Mutating an antibody Fv against a PqqD family protein

The target was an HPr-rel-A system PqqD family protein from Pseudomonadota.

Target sequence: MHRYRAAPAATLRIEPLDSLTLIYHRTSGITHVVDSPVPELIAALDNQTLTLDEALAALAAAHDLIDPDRAALAARLGELTQAGLVEQV

Starting Fv, numbered sequentially along each chain: VH: QVQLVQSGAEVKKPGASVKVSCKASGYTFTRYFLNWVRQAPRQGLEWMGMIAHYGDFIRYAQKFKDRVTMTRDTSTSTVYMELSSLRSEDTAVYYCARLNLKRNGYNFDYWGQGTLVTVSS VL: DIVMTQTPLSLSVTPGQPASISCRSSESLVNLLGNTLLYWYLHKPGQPPQLLIYLASNRASGVPDRFSGSGSGTDFTLKISRVEAEDVGVYYCMQNLGFRATFGGGTKVEIK

Folding the sequences together gives this model.
């Protein structure tokens, strides 16, 4: 069972910009432009580790989702992990 | 209106267990996590743990993790907290509190009325 | 665990006078999105705790504007501009990083 956490806070700079969010990853030097639910997902993964199902529960509660798409979240976590914004632990 | 209604006061002997219920109404139960907080006489508020509305997302305070079990019954919109191996120091008022995750808030917005648990020999 | 330290332990205030309560955390309460996960609660005698301030400085619904929260990082203040009899109780700061809440030790506010 895989667990996930946000990259260390010292490696990220996150700036909200209207409906979008900028995430600067200091380690890679790359700035990512993301929208909901990525900022909320990264916040839920801050200072803790979550499984896919735990992250799904947090996002569902934050966004009033009754039947959230587990496969879509798994794919998104994979993308964020590849980018270095999330760590698989 | 949002309400969290807890079970009634309990008197227990040391070494026993207690199970306190928290029945939610006035909101969609499956959209909020619940937390348990206690207050012993002349003491401050002390967080005990959190349980999500579904799945296995549960967190216990380190102090209680070996003695506390939190469960839920979504069909009755009820959360339970069971504390085992009771000691006199566990005499306290136990509260359930609703966690609001909307707009990155992370606050406890509604509280139950409290349940007095008295542990005495 | 994040330690929350409140001062003073108690205040005895003449009605109409200001009150100020300090809360210090053992580490920054700013999350990755820039939100400060610091909350103030009032626990009045015979009632459950009630939320006064969320995200360090926002008043909860129905809370009078004589209550204000400020601070960032690790140092926070709750101010009551004019203490009234209904403000009696114990005030707690709380943080909730990582779904693991901790409370300050509380500040009892009484009327002289």
């Amino acid at each position: 069972m895989h667990r996930y956490r946000a990259a260390p806070a010292a490696t990220l700079r996150i700036e909200p910009l209207d409906s979008l969010t900028l995430i600067y990853h200091r380690t890679s030097g790359i700035t990512h432009v993301v929208d909901s639910p990525v900022p909320e997902l990264i916040a839920a993964l801050d200072n803790q580790t979550l499984t896919l199902d735990e992250a799904l529960a947090a996002l569902a509660a934050a966004h009033d989702l009754i039947d959230p798409d587990r496969a879509a979240l798994a794919a998104r976590l994979g993308e964020l992990t590849q980018a270095g914004l999330v760590e698989q632990v | 209106q949002v309400q969290l209604v807890q079970s009634g006061a309990e008197v227990k002997k040391p070494g026993a267990s207690v199970k306190v219920s928290c029945k939610a109404s006035g909101y969609t139960f499956t959209r909020y996590f619940l937390n348990w907080v206690r207050q012993a006489p002349r003491q401050g508020l002390e967080w005990m743990g959190m349980i999500a509305h579904y799945g296995d997302f549960i967190r216990y305070a380190q102090k209680f993790k070996d003695r506390v079990t939190m469960t839920r019954d979504t069909s009755t919109s009820t959360v339970y907290m069971e504390l085992s191996s009771l000691r006199s120091e566990d005499t306290a008022v136990y509260y359930c509190a609703r966690l609001n995750l909307k707009r990155n808030g992370y606050n406890f917005d509604y509280w139950g009325q409290g349940t007095l648990v008295t542990v005495s020999s | 665990d994040i330690v929350m330290t409140q001062t003073p332990l108690s205040l005895s205030v003449t009605p109409g006078q200001p009150a100020s309560i300090s809360c210090r955390s053992s580490e920054s309460l700013v999350n990755l999105l820039g939100n400060t996960l610091l909350y103030w609660y009032l626990h009045k005698p015979g009632q459950p705790p009630q939320l006064l301030i969320y995200l360090a400085s926002n008043r909860a619904s129905g809370v009078p504007d004589r209550f204000s929260g400020s601070g960032s990082g690790t140092d926070f203040t709750l101010k009551i501009s004019r203490v009234e009899a209904e403000d009696v109780g114990v005030y707690y700061c709380m943080q909730n990083l990582g779904f693991r809440a901790t409370f300050g030790g509380g500040t009892k506010v009484e009327i002289k």

Every structure and binding verdict here is a prediction from a modeled interface, not a measurement.

1. The first mutant carried heavy-chain Y54W, in CDR-H2. Predicted verdict: a large loss against the starting design. The tyrosine had rested against A57 in a target helix, whereas the tryptophan mutant could not be placed reliably on the target. The larger ring may not have fit against that helix, and Y54 stayed.

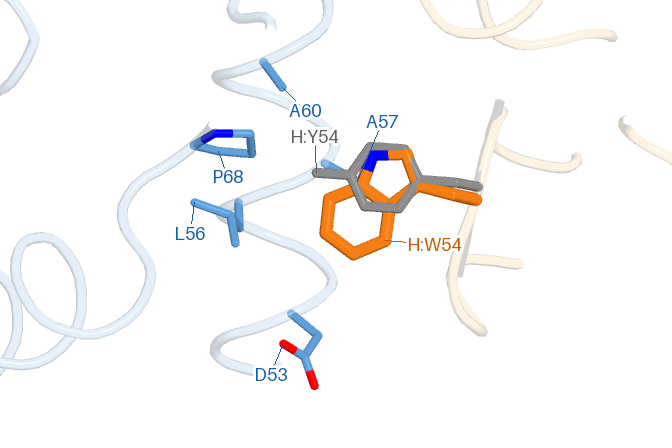
Heavy-chain Y54W near target L56, A57 and A60, with the old side chain in gray, the new one in orange and target residues in blue. Only one of the repeated predictions is pictured each time, with dashes for its possible hydrogen bonds; some don't hold up in repeat predictions, and the text doesn't count them.

2. Once heavy-chain R59H was made in CDR-H2, the predicted interaction was severely undermined. Despite lying near the target's like-charged R3, the arginine had formed a salt bridge with target E54 and a hydrogen bond to the backbone of T49. Histidine gave no trustworthy complex, probably because it is too short and too seldom charged to replace those bonds. R59 was retained.

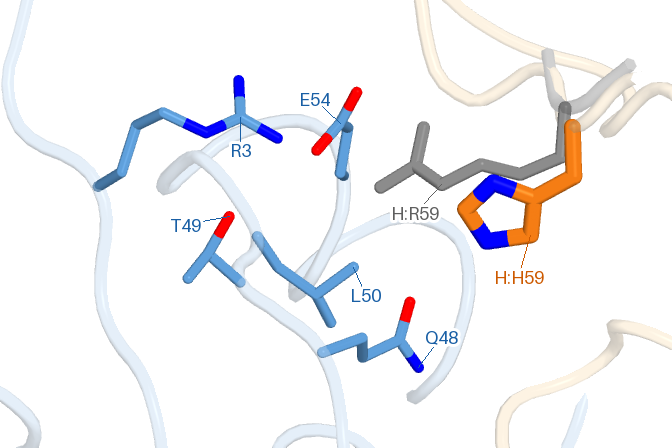
Heavy-chain R59H, laid onto the earlier design's pose, with target R3, T49 and E54.

3. Per the model, light-chain N31R in CDR-L1 probably left recognition of the target intact. The asparagine had only grazed target A43 and D46, while arginine made a salt bridge with D46 and a hydrogen bond to the A43 backbone. However, heavy-chain K102 lost its hydrogen bond to the backbone of target A61, which may have offset the gains. The mutation was not kept.

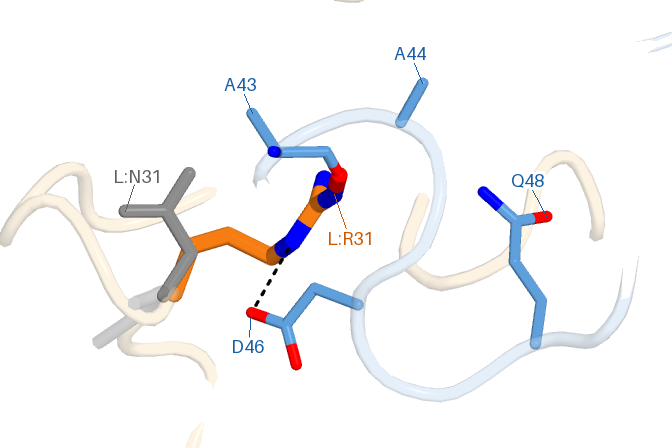
Light-chain N31R beside target A43, A44, D46 and Q48.

4. Heavy-chain I58T, in CDR-H2, versus the starting design: advantage to the mutant in predicted binding. Neither side chain had a lasting contact with the target, but new hydrogen bonds appeared from heavy-chain R31 to the backbone of target A60 and from heavy-chain R59 to target Q48. The benefit was therefore likely indirect, perhaps a shift in how the loops sat. This became the best design so far.

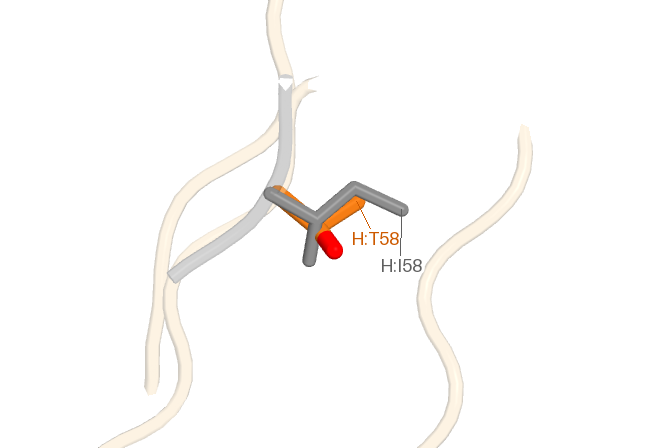
Heavy-chain I58T, with no target residue close enough to be drawn.

5. Next came light-chain L97Y, in CDR-L3. Predicted verdict: a gain. Leucine had just brushed target N47, whereas tyrosine lay against both D46 and N47 and hydrogen-bonded to D46. This polar target loop plausibly suited a side chain with a polar group better than a purely hydrophobic one. The mutation was carried forward alongside heavy-chain I58T.

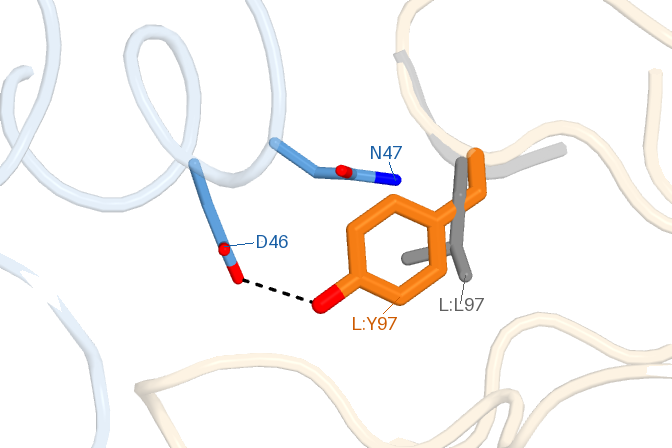
Light-chain L97Y beside target D46 and N47.

6. With heavy-chain Y106M made in CDR-H3, the modeled interaction remained much as in the best design so far. Tyrosine had skimmed target A43 and A44, and methionine made no consistent contact. So faint a touch apparently contributed little, and with nothing gained, Y106 stayed.

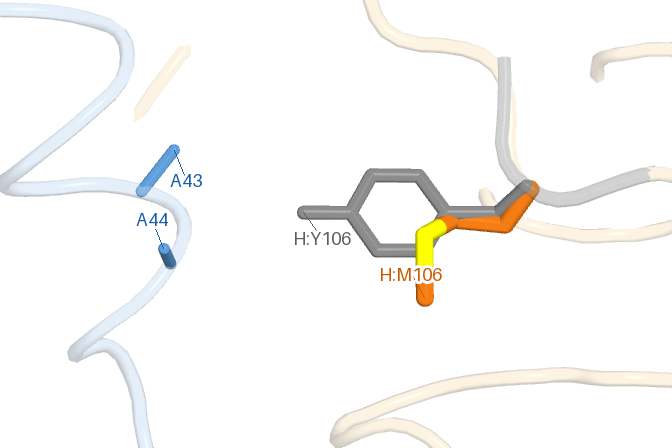
Heavy-chain Y106M near target A43 and A44.

7. According to the model, light-chain Y97N probably left recognition about the same. Asparagine gave up the tyrosine's hydrogen bond and packing with target D46 and kept only a faint contact with N47. Those contacts were thus unlikely to be the whole reason tyrosine beat leucine; polarity, which tyrosine and asparagine share, may have mattered more. Y97 remained in the design.

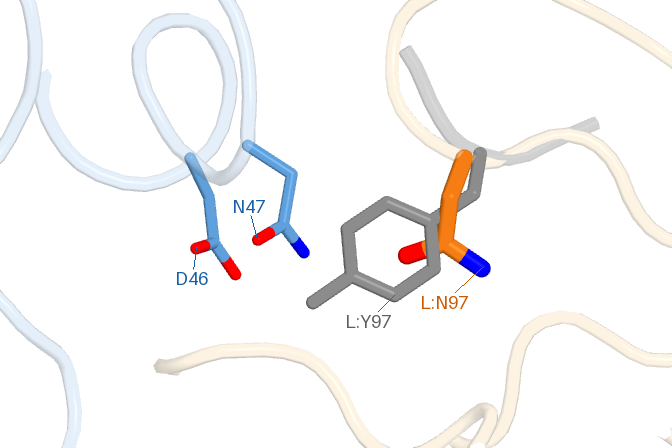
Light-chain Y97N beside target D46 and N47.

8. Light-chain L33Y, in CDR-L1, versus the best design so far: a tie in predicted binding. Both side chains covered the hydrophobic patch of target I14, P39 and A43. Tyrosine added a hydrogen bond to the P39 backbone, and light-chain L32 gained contact with target I14, but covering the patch seemed to be enough. L33 was kept.

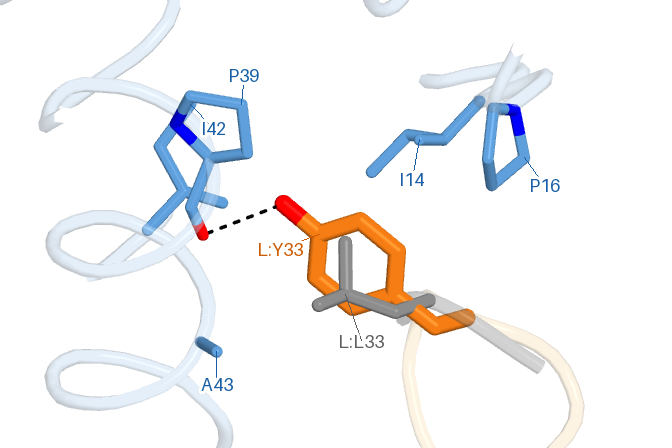
Light-chain L33Y with target I14, P39, I42 and A43.

9. Light-chain L32I was tried in the same loop. Predicted verdict: a gain. In the best design so far, leucine had contacted target A9 and D46, with a hydrogen bond from its own backbone to D46. Isoleucine preserved all this and also reached target L12 and I42. Since the two side chains are isomers, a better fit of shape to this hydrophobic surface was the likely cause. The mutation was carried forward.

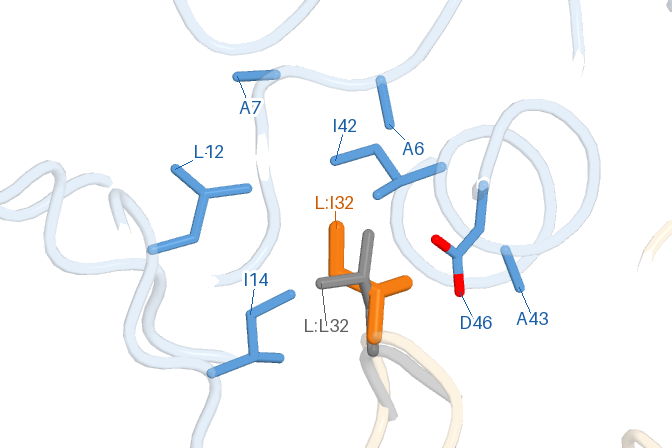
Light-chain L32I with target L12, I14, I42 and D46.

10. After heavy-chain R31N was introduced in CDR-H1, the computed interaction was essentially preserved. By this stage the arginine lay against target D64 and I66 and hydrogen-bonded to the L65 backbone; asparagine retained only the D64 contact. Elsewhere, heavy-chain L101 gained packing with target A58, while heavy-chain R59 lost its bond to the backbone of target T49. Arginine's reach seemed dispensable, but the swap offered no benefit and was dropped.

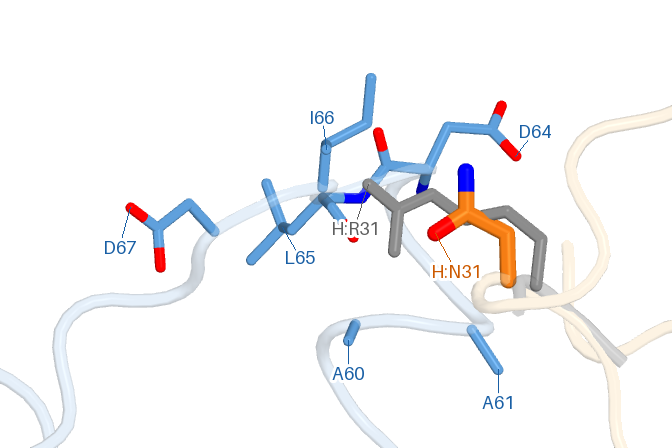
Heavy-chain R31N near target D64, L65 and I66.

11. Per the model, heavy-chain N104S in CDR-H3 probably neither helped nor harmed recognition. Asparagine had made only glancing contact with target E40 and A43, and the shorter serine had no regular partner on the target. The position appeared peripheral, and N104 stayed.

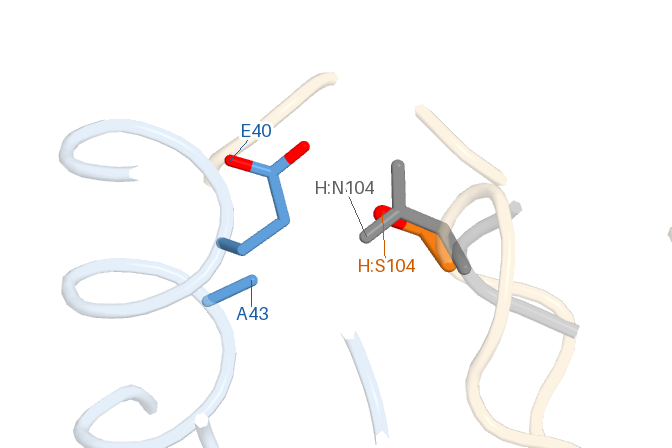
Heavy-chain N104S near target E40 and A43.

12. Light-chain G98D, in CDR-L3, versus the best design so far: the mutant fell behind in predicted binding. Glycine had scarcely met target Q48, while aspartate pressed against it, so the contacts alone did not explain the loss. Partly burying a charge, or restricting a backbone that needed glycine's freedom, could have been responsible. G98 was retained.

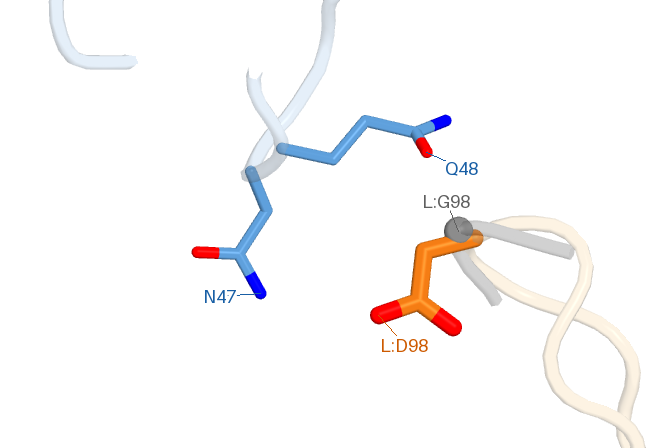
Light-chain G98D beside target N47 and Q48.

13. Light-chain I32K was evaluated in CDR-L1. Predicted verdict: a large loss. Isoleucine had nestled among target A9, L12, I42 and D46, but lysine yielded no dependable bound structure. Even with the acidic D46 nearby, a charged group was probably too costly on this mostly nonpolar surface. I32 stayed.

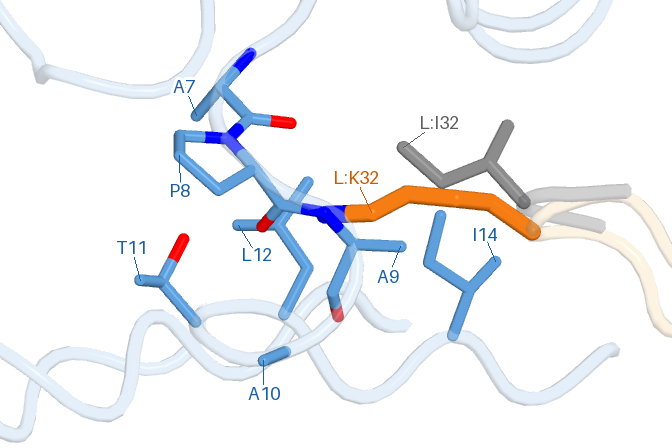
Light-chain I32K, laid onto the earlier design's pose, with target A9, L12 and I14.

14. Once heavy-chain R31F was made, the predicted interaction held at about the level of the best design so far. Phenylalanine lacked the arginine's hydrogen bond but lay along target D64, L65 and I66, and heavy-chain L101 again picked up target A58. This target loop apparently did not require a positive charge here. The mutation was not adopted.

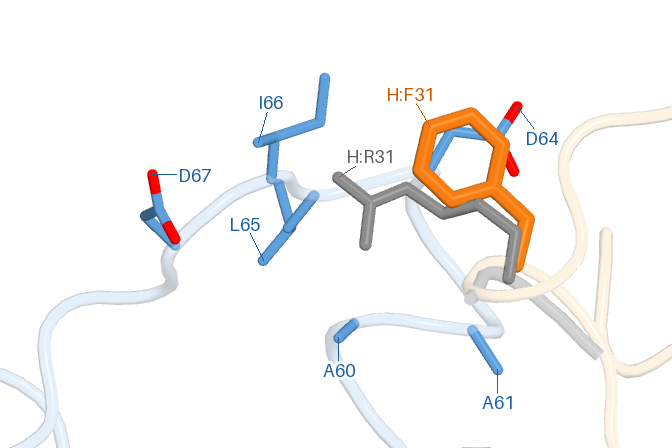
Heavy-chain R31F near target D64, L65 and I66.

15. In the model, heavy-chain R31K probably left recognition intact. Lysine traded the arginine's contacts with target D64, L65 and I66 for hydrogen bonds to the backbones of A60 and H63. With polar, aromatic and basic side chains all faring alike, the position looked permissive, and R31 remained.

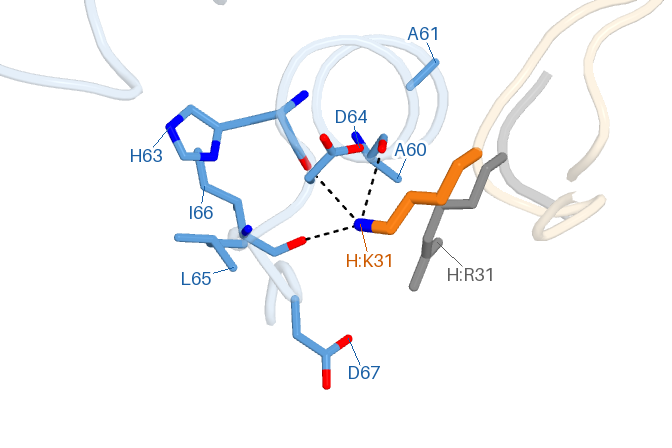
Heavy-chain R31K near target A60, H63, D64, L65 and I66.

The best design overall combined heavy-chain I58T with light-chain L32I/L97Y. It was predicted to bind far better than the starting design, and its interface was modeled with confidence.

Final Fv: VH: QVQLVQSGAEVKKPGASVKVSCKASGYTFTRYFLNWVRQAPRQGLEWMGMIAHYGDFTRYAQKFKDRVTMTRDTSTSTVYMELSSLRSEDTAVYYCARLNLKRNGYNFDYWGQGTLVTVSS VL: DIVMTQTPLSLSVTPGQPASISCRSSESLVNILGNTLLYWYLHKPGQPPQLLIYLASNRASGVPDRFSGSGSGTDFTLKISRVEAEDVGVYYCMQNYGFRATFGGGTKVEIK

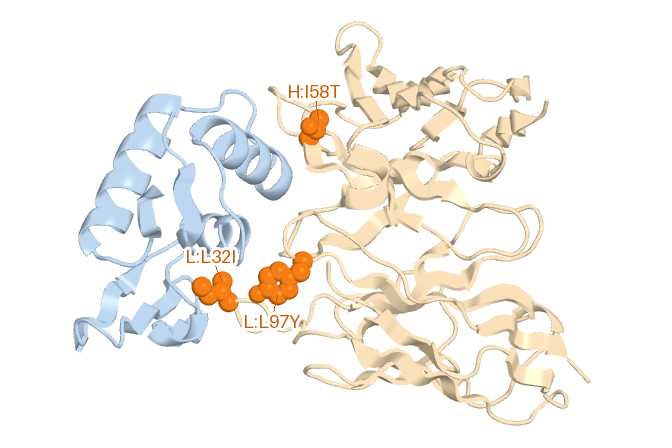
The whole final complex, with the target in pale blue, the binder in pale orange and the side chains that differ from the start as orange spheres.

On the light chain, the predictions favored hydrophobic CDR-L1 side chains over the target's nonpolar surface. Isoleucine did best at position 32, against target A9, L12 and I42, while either leucine or tyrosine served at 33, against target I14, P39 and A43. Facing target D46 and N47, light-chain position 97 preferred a side chain with a polar group, tyrosine or asparagine. Light-chain F99 lay against target Q48 but was never varied.

On the heavy chain, the predictions favored arginine at 59 for target E54 and T49, tyrosine at 54 against target L56 and A57, and threonine at 58 in an apparently supporting role. Heavy-chain F33, H53 and L101 covered the target's alanine-rich helix, heavy-chain F57 met target L50 and E54, and heavy-chain K102 formed a salt bridge with target D64, though none of these was tested by mutation.

The changes to avoid, by these predictions, were tryptophan at heavy-chain 54, histidine at heavy-chain 59, lysine at light-chain 32 and aspartate in place of light-chain G98. Heavy-chain 31, 104 and 106 and light-chain 31 tolerated the substitutions tried without benefiting from them, and an added hydrogen bond or salt bridge was no guarantee of better predicted binding.